Side-chain replacements in an antibody Fv modelled against a Leptolyngbya TPR protein

The starting design was an antibody Fv whose heavy and light variable domains lay across a largely helical surface of its target, a TPR repeat-containing protein from Leptolyngbya. All structures and binding effects described here were computed, and none is an experimental finding.

Target sequence, possibly one domain of the protein: MNRLEQGCECCQQGEFLTAIAHFDQAIQADPTCATAWNYRGNALSGLKRYAEALRDYDQAVFLKPDYHAAWFNRGAMLTEMAAYGNAIASYDRAIQHKPDPVYLHARASIGIKQQLIFT

Starting design: VH: QVQLQESGPGLVAPSQSLSITCTVSGFSLTDYDVNWVRQPPGKGLEWLGMIWFNGNTYYNSALKSRLSISKDNSKSQVFLKMNSLHTDDTARYYCARTQGDALLYWGQGTTLTVSS VL: DIVLTQSPASLSASVGETVTITCRASGNIGIELAWYQQKQGKSPQLLVYYARFLADGVPSRFSGSGSGTQYSLKINSLQPDDFGSYYCQHNLDYTYTFGGGTKLEIK

Here is the predicted structure of the unmutated complex.
């Protein structure tokens, strides 16, 4: 099982610190692997380490600008942060690359949350 | 190395049109959004609008009827056009690129004077 | 439209002091607020984004706080290089609105 698979399994079990250690090694071995940056972003977001997670997602989409899953994960994290305007913008970028029903639903759900903020 | 540089006419008469060019290097315009911000002498910053990586544009609602932003990805250039200039449009004009949903990289700005 | 009101409009302080600049939003913007420093004759520089995250290379004596409608930028142990103007900014609904600015003068 490679470092990415080991890290993903740890994330599924809620073992985010262990997951980050695996993703750290994957990034060290290949810093151009957009997938590794995205997965470390997910683990960091799971720990509510949002500044670090945002930098990792931004690195993932820098390496692969059409990485719609990374744009979506970034939007989901921004939703957890209550950064709804930028969550919508992140989801819209995911949708521009792939109009996935999951992305569309997540984007639509933000409209309700954003309405509550403005009232 | 990310760089942005504005160039424009310097001096324009009232009622004429403005065209300012932002030339970028160190990144592709197909990967990043670019924003326009201006600053009148001795005054604060005013956001004008932006163009997204995919060509979508968004504008300051107070100025939208006079503004147009476009780009040429192959030349690494973003264009700001503003019609029906007033003396109140006298300002330093900046282009800036987003990072982390904020304006991290700025050009030096170019001064526009609108005067008879 | 959300309006950002900064206070004070100007401030004088001595080296080594701690200062706080505030930004008030006319409606709830959550944590979607950034702070910029502009030294005279220079382009703005990002200090803080998402109300509290420091941009790379920003000294830890800067800190941002707040959410909803009230935000603060704090500068501990003021240095001569901190002289200039400070702007808050939000990026809600695909728009970026700046506050009116705060001019910080060193005594």
């Amino acid at each position: 099982m490679n470092r990415l698979e080991q890290g993903c399994e740890c994330c599924q079990q809620g073992e985010f610190l262990t997951a980050i250690a695996h993703f750290d090694q994957a990034i060290q071995a290949d810093p151009t692997c957009a997938t590794a940056w995205n997965y470390r972003g997910n683990a960091l977001s799971g720990l509510k380490r949002y500044a670090e997670a945002l930098r990792d997602y931004d690195q993932a989409v820098f390496l692969k600008p059409d990485y719609h899953a990374a744009w979506f994960n970034r939007g989901a994290m921004l939703t957890e942060m209550a950064a709804y305007g930028n969550a919508i913008a992140s989801y819209d970028r995911a949708i521009q690359h792939k109009p996935d029903p999951v992305y569309l639903h997540a984007r639509a759900s933000i409209g309700i949350k954003q309405q509550l903020i403005f009232t | 190395q990310v760089q942005l540089q504005e160039s424009g006419p310097g001096l324009v008469a009232p009622s004429q049109s403005l065209s300012i060019t932002c030339t970028v290097s160190g990144f592709s315009l197909t990967d990043y959004d670019v924003n326009w911000v201006r600053q009148p002498p001795g005054k604060g910053l005013e956001w004008l609008g932006m163009i997204w990586f995919n060509g979508n544009t968004y504008y300051n609602s107070a100025l939208k009827s006079r503004l147009s932003i476009s780009k040429d990805n192959s030349k690494s250039q973003v264009f700001l056009k503003m019609n029906s200039l007033h003396t109140d449009d006298t300002a330093r004009y900046y282009c800036a690129r987003t990072q982390g949903d904020a304006l991290l990289y700025w050009g030096q700005g170019t001064t526009l004077t609108v005067s008879s | 439209d959300i309006v950002l009101t900064q206070s004070p409009a100007s401030l004088s302080a001595s080296v080594g002091e701690t200062v706080t600049i505030t930004c008030r939003a006319s409606g709830n913007i959550g944590i979607e607020l950034a702070w910029y420093q502009q030294k005279q004759g220079k382009s703005p520089q990002l200090l803080v984004y998402y109300a509290r995250f420091l941009a790379d290379g920003v000294p830890s004596r800067f800190s941002g706080s707040g959410s909803g409608t009230q935000y603060s930028l704090k500068i501990n142990s003021l240095q001569p290089d901190d002289f200039g103007s400070y702007y808050c900014q939000h990026n809600l609904d695909y728009t970026y609105t700046f506050g009116g600015g705060t001019k910080l003068e060193i005594k």

Numbering is sequential along each chain. Antibody residues are labelled heavy or light, and unlabelled residues belong to the target.

Heavy Asp33 and heavy Asp101 formed salt bridges with Arg93 and Arg74, respectively, while heavy Trp52 and heavy Phe53 packed against Arg93. Light Glu32, Tyr50 and Asn91 hydrogen-bonded to Asn86, and light Tyr94 to Asp92. Light Tyr50 and light Phe53 covered a mostly nonpolar patch that included Leu54 and Met81. Each mutant was built on and compared with the best design so far, called the template.

The first mutant, heavy Tyr32→Ala, removed a CDR-H1 ring that packed on Phe62. The modelled interface improved, and this mutant became the template. The alanine made no steady contact, but the pose shifted: heavy Arg97 and heavy Gln99 reached Phe62, and heavy Asp101 hydrogen-bonded to Asn86. The gain probably came from this reseating.

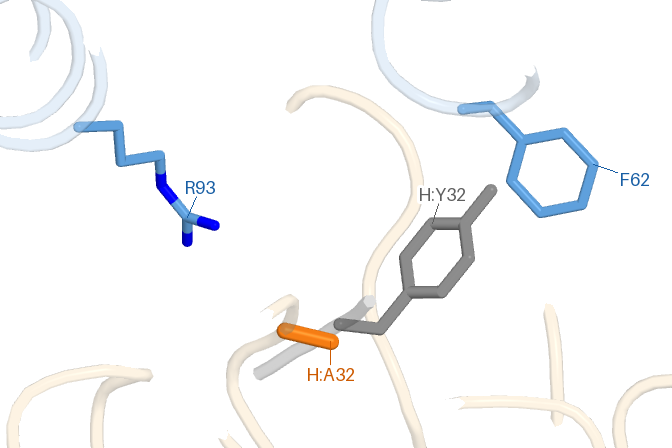
Heavy Tyr32→Ala near Phe62 and Arg93, with the old side chain gray, the new one orange and target residues blue. Here and below, any dashes link polar atoms that lie close in one sampled model; the text follows the consensus of the predictions, so the two can differ.

Heavy Ala32→Tyr and light Gly30→Asn, at positions without steady contacts, were combined with heavy Gly100→Ile, where the CDR-H3 glycine grazed Asp58 and Arg74. The combination was computed to be unfavorable. The tyrosine returned to Phe62, the isoleucine packed on Leu54 and the asparagine brushed Ala82 to Tyr84. The pose moved, giving up the CDR-H3 contacts just gained, which may explain the loss.

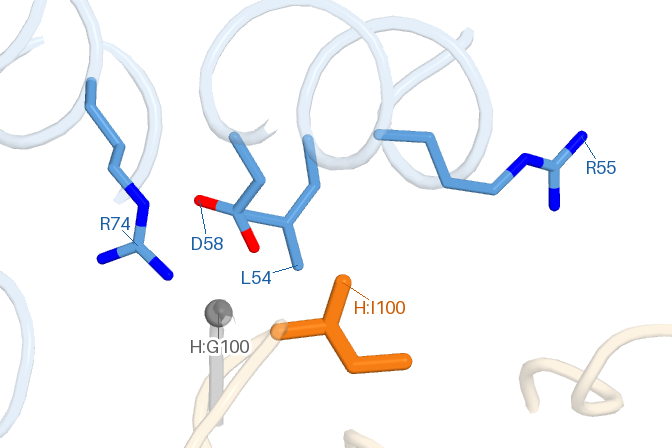
Heavy Gly100→Ile with Leu54, Arg55, Asp58 and Arg74.

Heavy Phe53→Leu replaced a CDR-H2 ring lying against Arg93 and Gln96. By the model, this mutant was far less likely to bind, and no reliable pose emerged. A flat ring can stack on arginine and glutamine side chains, which a branched leucine presumably could not reproduce.

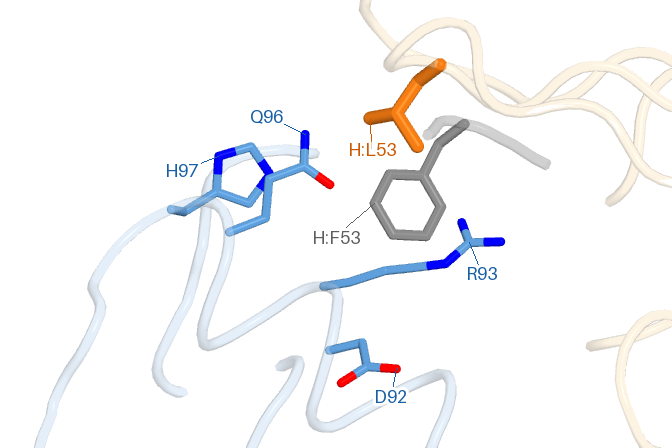
Heavy Phe53→Leu with Asp92, Arg93, Gln96 and His97.

Heavy Gly100→Ile was next made alone, at the same marginal contact with Asp58 and Arg74. The modelled interface deteriorated sharply. The isoleucine pressed on Asp58, which lost its hydrogen bond from light Tyr50, and heavy Asp101 lost its bond to Asn86. A bulky nonpolar group seemed ill suited to this charged spot.

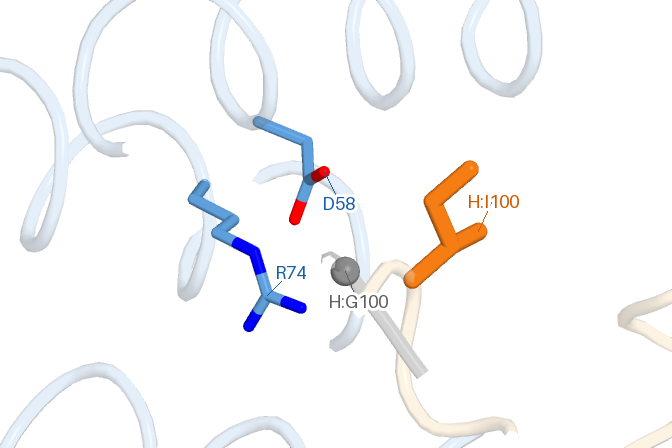
Heavy Gly100→Ile beside Asp58 and Arg74.

Heavy Trp52→Leu shrank a CDR-H2 side chain that rested on Ala89. It was predicted to be harmless but no better, and the template was kept. The leucine had no steady contact, while heavy Gln99 gained a bond to the Asp58 backbone. In this pose the tryptophan apparently contributed little.

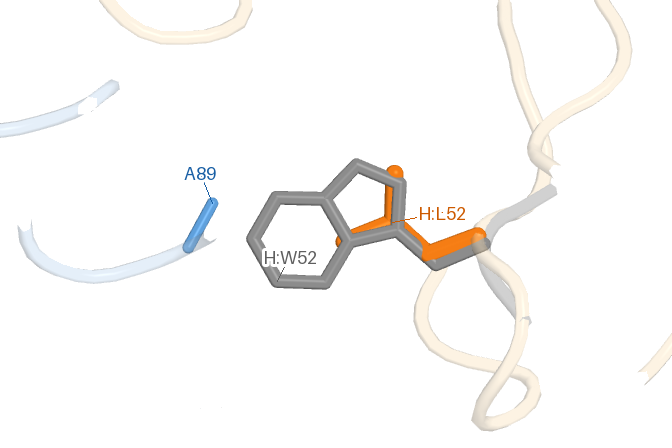
Heavy Trp52→Leu near Ala89.

Heavy Ala32→Tyr and light Gly30→Asn, again replacing residues without steady contacts, were joined by light Leu92→Ile, whose CDR-L3 leucine packed on Ala83. This mutant was less likely to bind, by the model. The isoleucine lost Ala83, the asparagine only skimmed the target, and the tyrosine met Phe62 in a shifted pose. Heavy Arg97 and heavy Gln99 again left Phe62, but no replacement could be singled out.

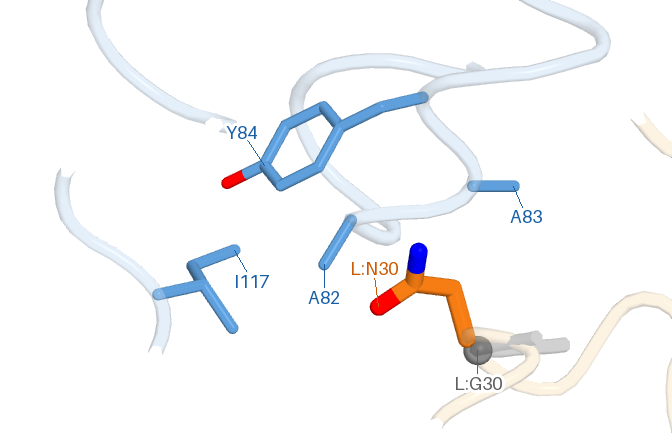
Light Gly30→Asn with Ala82, Ala83, Tyr84 and Ile117, the old binder laid onto the new pose.

Light Leu92→His changed that same contact with Ala83 on its own. The replacement was predicted to be harmful. Histidine only grazed Gly85, and the backbone of neighboring light Asp93 lost its hydrogen bond to Asn86. Leucine's shape and nonpolar surface probably fitted the alanine better.

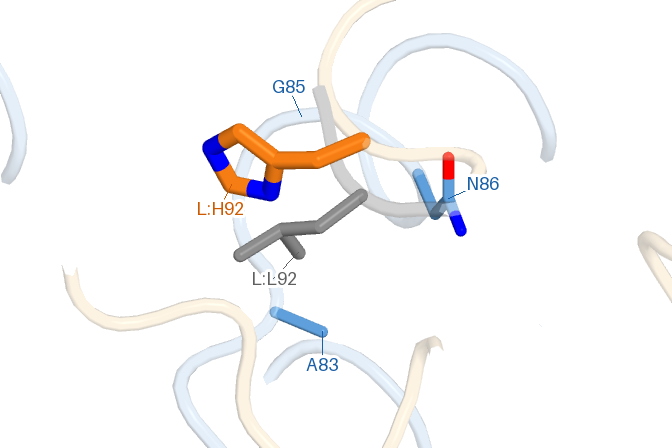
Light Leu92→His with Ala83, Gly85 and Asn86.

Another mutant combined heavy Asp31→Ser, at a contact with Pro65, heavy Ala32→Tyr, where alanine had no steady partner, and heavy Gly100→Ile, at the edge of Asp58 and Arg74. The modelled interface deteriorated. Serine kept Pro65, tyrosine reached Phe62 and isoleucine packed on Leu54. The pose shifted with the same CDR-H3 losses as in the earlier mutants restoring this tyrosine, suggesting a shared cause.

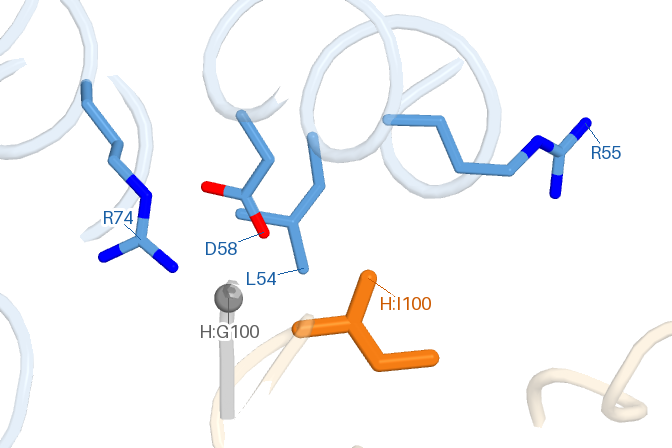
Heavy Gly100→Ile among Leu54, Arg55, Asp58 and Arg74.

Heavy Trp52→Asp, heavy Arg97→Trp and light Tyr50→Leu were made together. The old residues packed on Ala89, Phe62 and Leu54, respectively, and the tyrosine also hydrogen-bonded to Asp58 and Arg74. The set was computed to be unfavorable. In the altered pose, neither new heavy residue held a contact, and the leucine only brushed the nonpolar patch. Losing both the packing and the tyrosine hydroxyl was a plausible cause.

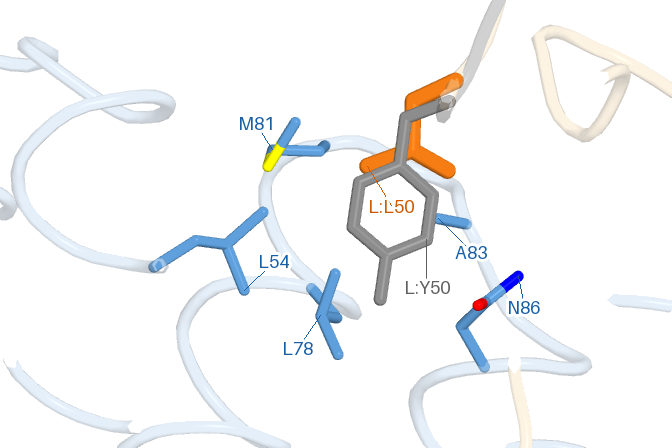
Light Tyr50→Leu with Leu54, Leu78, Met81, Ala83 and Asn86, the old binder laid onto the new pose.

Heavy Tyr105→Leu and light Tyr49→Thr removed rings that packed on Phe62 and Arg55, respectively, and light Gly30→Asn added a side chain where there was no steady contact. Together they were predicted to be helpful, and the mutant became the template. The leucine and threonine barely reached their partners, but the asparagine packed on Ala82 and Ala83 and hydrogen-bonded to the Ala82 backbone. Heavy Phe53 gained His97, and light Tyr94 regained its bond to Asp92. The amide appeared to suit this loop, although its share of the gain was not isolated.

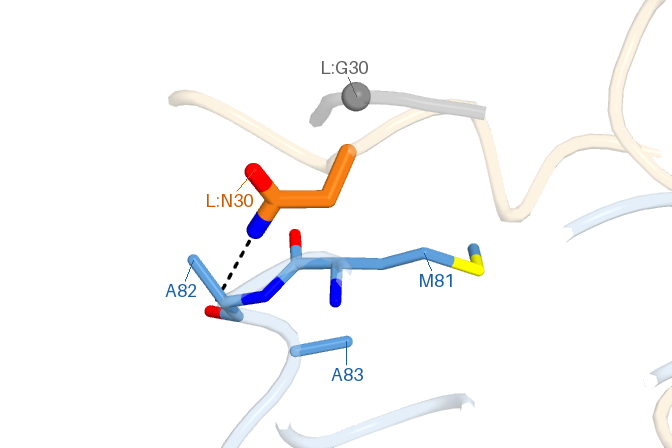
Light Gly30→Asn with Met81, Ala82 and Ala83.

Light Thr49→Tyr restored the original framework residue where threonine grazed Arg55. The model rated this mutant much less likely to bind. The tyrosine also only grazed Arg55, while heavy Phe53 lost His97 and heavy Arg97 lost Phe62. Threonine therefore mattered in this template, perhaps by letting the domains settle, since its own contact did not explain the effect.

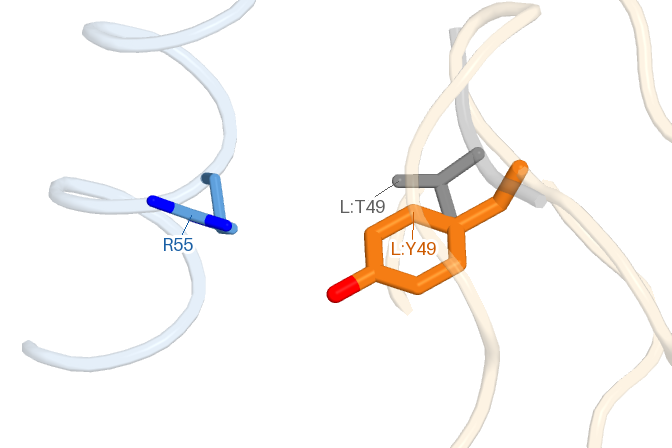
Light Thr49→Tyr beside Arg55.

Heavy Trp52→Leu and heavy Phe53→Trp altered residues that both packed on Arg93, the latter also on His97, and heavy Thr98→Val altered one that skimmed Phe62. The result was computed to be strongly unfavorable. The new tryptophan kept Arg93 but traded His97 for Gln96, and the leucine and valine made no steady contact. Light Asn91 and light Tyr94 lost hydrogen bonds to Asn86 and Asp92. The larger ring may have unseated the binder, though the other replacements could have contributed.

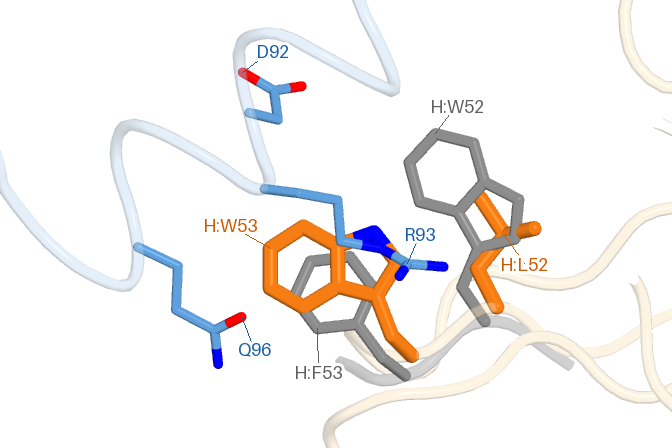
Heavy Phe53→Trp and heavy Trp52→Leu with Asp92, Arg93 and Gln96, the old binder laid onto the new pose.

Heavy Asp33→Lys, heavy Phe53→Ser and light Asn30→Phe replaced, in turn, the salt bridge to Arg93, the ring on Arg93 and His97, and the amide bonded to Ala82. They were predicted to be very harmful, leaving no dependable pose. Placing a positive charge by Arg93 while removing the ring against it was a likely reason.

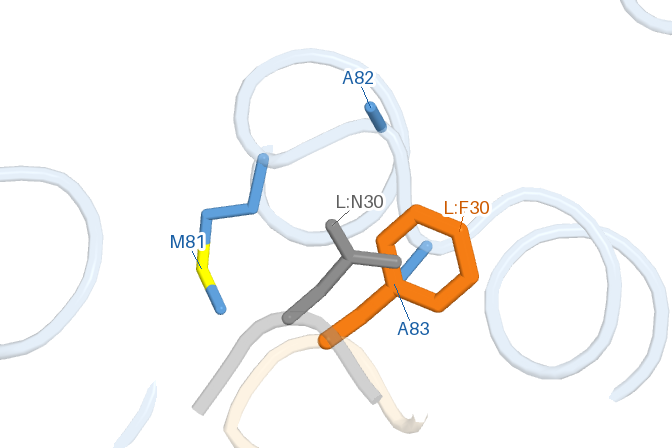
Light Asn30→Phe with Met81, Ala82 and Ala83, the mutant laid onto the template's pose.

Heavy Leu104→Met and light Ile31→Asn changed contacts with Phe62 and Met81, respectively. They accompanied light Tyr50→Glu, whose ring lay on Leu54, Arg55 and Asp58 and hydrogen-bonded to the last. The modelled interface deteriorated greatly. Methionine and asparagine lost their partners, and glutamate kept only Leu54. Lost nonpolar packing and a negative charge near Asp58 may both have counted.

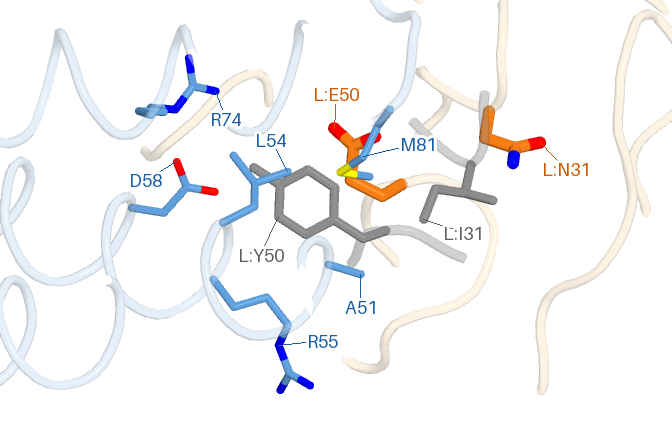
Light Tyr50→Glu and light Ile31→Asn with Ala51, Leu54, Arg55, Asp58, Arg74 and Met81.

Heavy Ala32→Tyr was then made alone, where the alanine still had no steady contact. By the model, this mutant was more likely to bind, and it became the template. The tyrosine barely met Phe62, and heavy Arg97 and heavy Gln99 left that residue. However, the shifted pose let the heavy Asp31 backbone bond to Arg93 and heavy Trp52 pack on Asp92. Since removing this ring had helped earlier, its value seemed to depend on the rest of the binder.

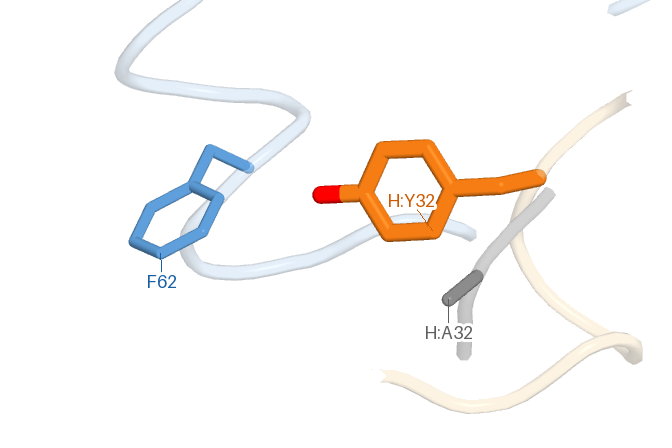
Heavy Ala32→Tyr near Phe62.

Heavy Asp101→Ser removed the salt bridge to Arg74, light Asn30→Glu changed a residue now only brushing Ala82 to Tyr84, and light Glu32→Asp shortened a side chain bonded to Gly85 and Asn86. The trio was computed to be highly unfavorable, and no pose could be assigned with confidence. Two central polar anchors had probably been weakened at once.

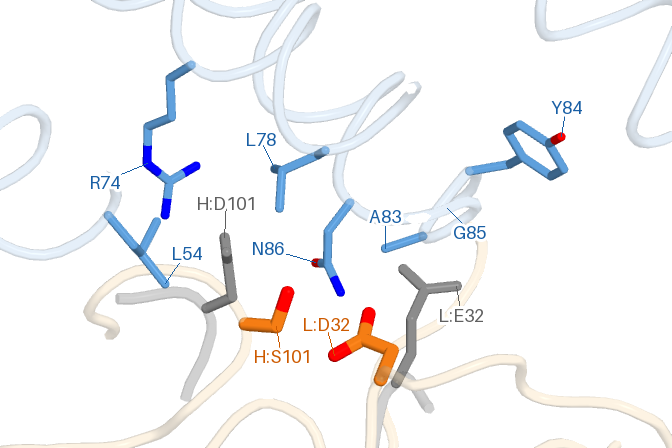
Light Glu32→Asp and heavy Asp101→Ser with Arg74, Ala83, Gly85 and Asn86 among the residues drawn, the mutant laid onto the template's pose.

Light Tyr94→Leu replaced a CDR-L3 residue that packed on Ala89 and Asp92 and hydrogen-bonded to the latter. It was predicted to be severely harmful. Leucine only grazed Ala89, and light Glu32 lost its hold on Gly85. The position appeared to need the reach of the ring, its hydroxyl, or both.

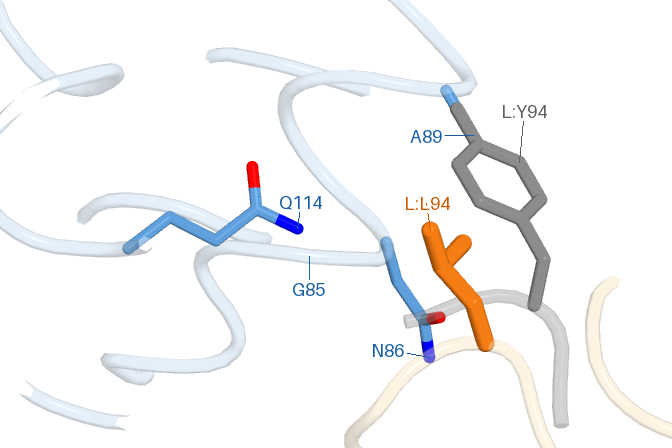
Light Tyr94→Leu with Gly85, Asn86, Ala89 and Gln114, the old binder laid onto the new pose.

The best design was the last template, which differed from the start by heavy Tyr105→Leu, light Gly30→Asn and light Tyr49→Thr, with heavy Tyr32 restored. By the model it was far more likely to bind than the start, and its predicted interface was confident.

Final design: VH: QVQLQESGPGLVAPSQSLSITCTVSGFSLTDYDVNWVRQPPGKGLEWLGMIWFNGNTYYNSALKSRLSISKDNSKSQVFLKMNSLHTDDTARYYCARTQGDALLLWGQGTTLTVSS VL: DIVLTQSPASLSASVGETVTITCRASGNINIELAWYQQKQGKSPQLLVTYARFLADGVPSRFSGSGSGTQYSLKINSLQPDDFGSYYCQHNLDYTYTFGGGTKLEIK

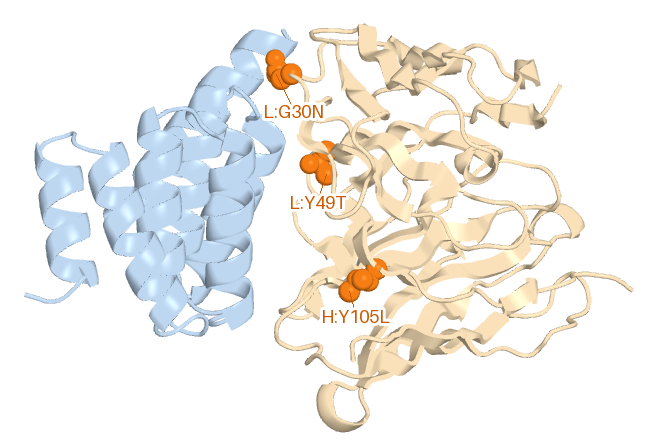
The final complex, with the target pale blue, the binder pale orange and side chains that differ from the start as orange spheres.

For this target, the predictions favored phenylalanine at heavy 53 against Arg93, Gln96 and His97, tyrosine at light 94 against Ala89 and Asp92, and a small residue, threonine, at light 49. They also favored keeping the aspartates at heavy 33 and 101 opposite Arg93 and Arg74, glutamate at light 32 reaching Gly85 and Asn86, and tyrosine at light 50 over Leu54, Leu78 and Met81, although these were changed only in combinations. In the final model, light Phe53 also covered that nonpolar patch, light Asn91 bonded to Asn86 and light Asp56 paired with Arg55.

The predictions weighed against leucine in place of heavy Phe53 or light Tyr94, a bulky nonpolar residue at heavy 100, histidine at light 92, and combinations that set like charges near Arg93 or Asp58. The preferred size at heavy 32 varied with the template, so that position is best retested whenever the rest of the binder changes.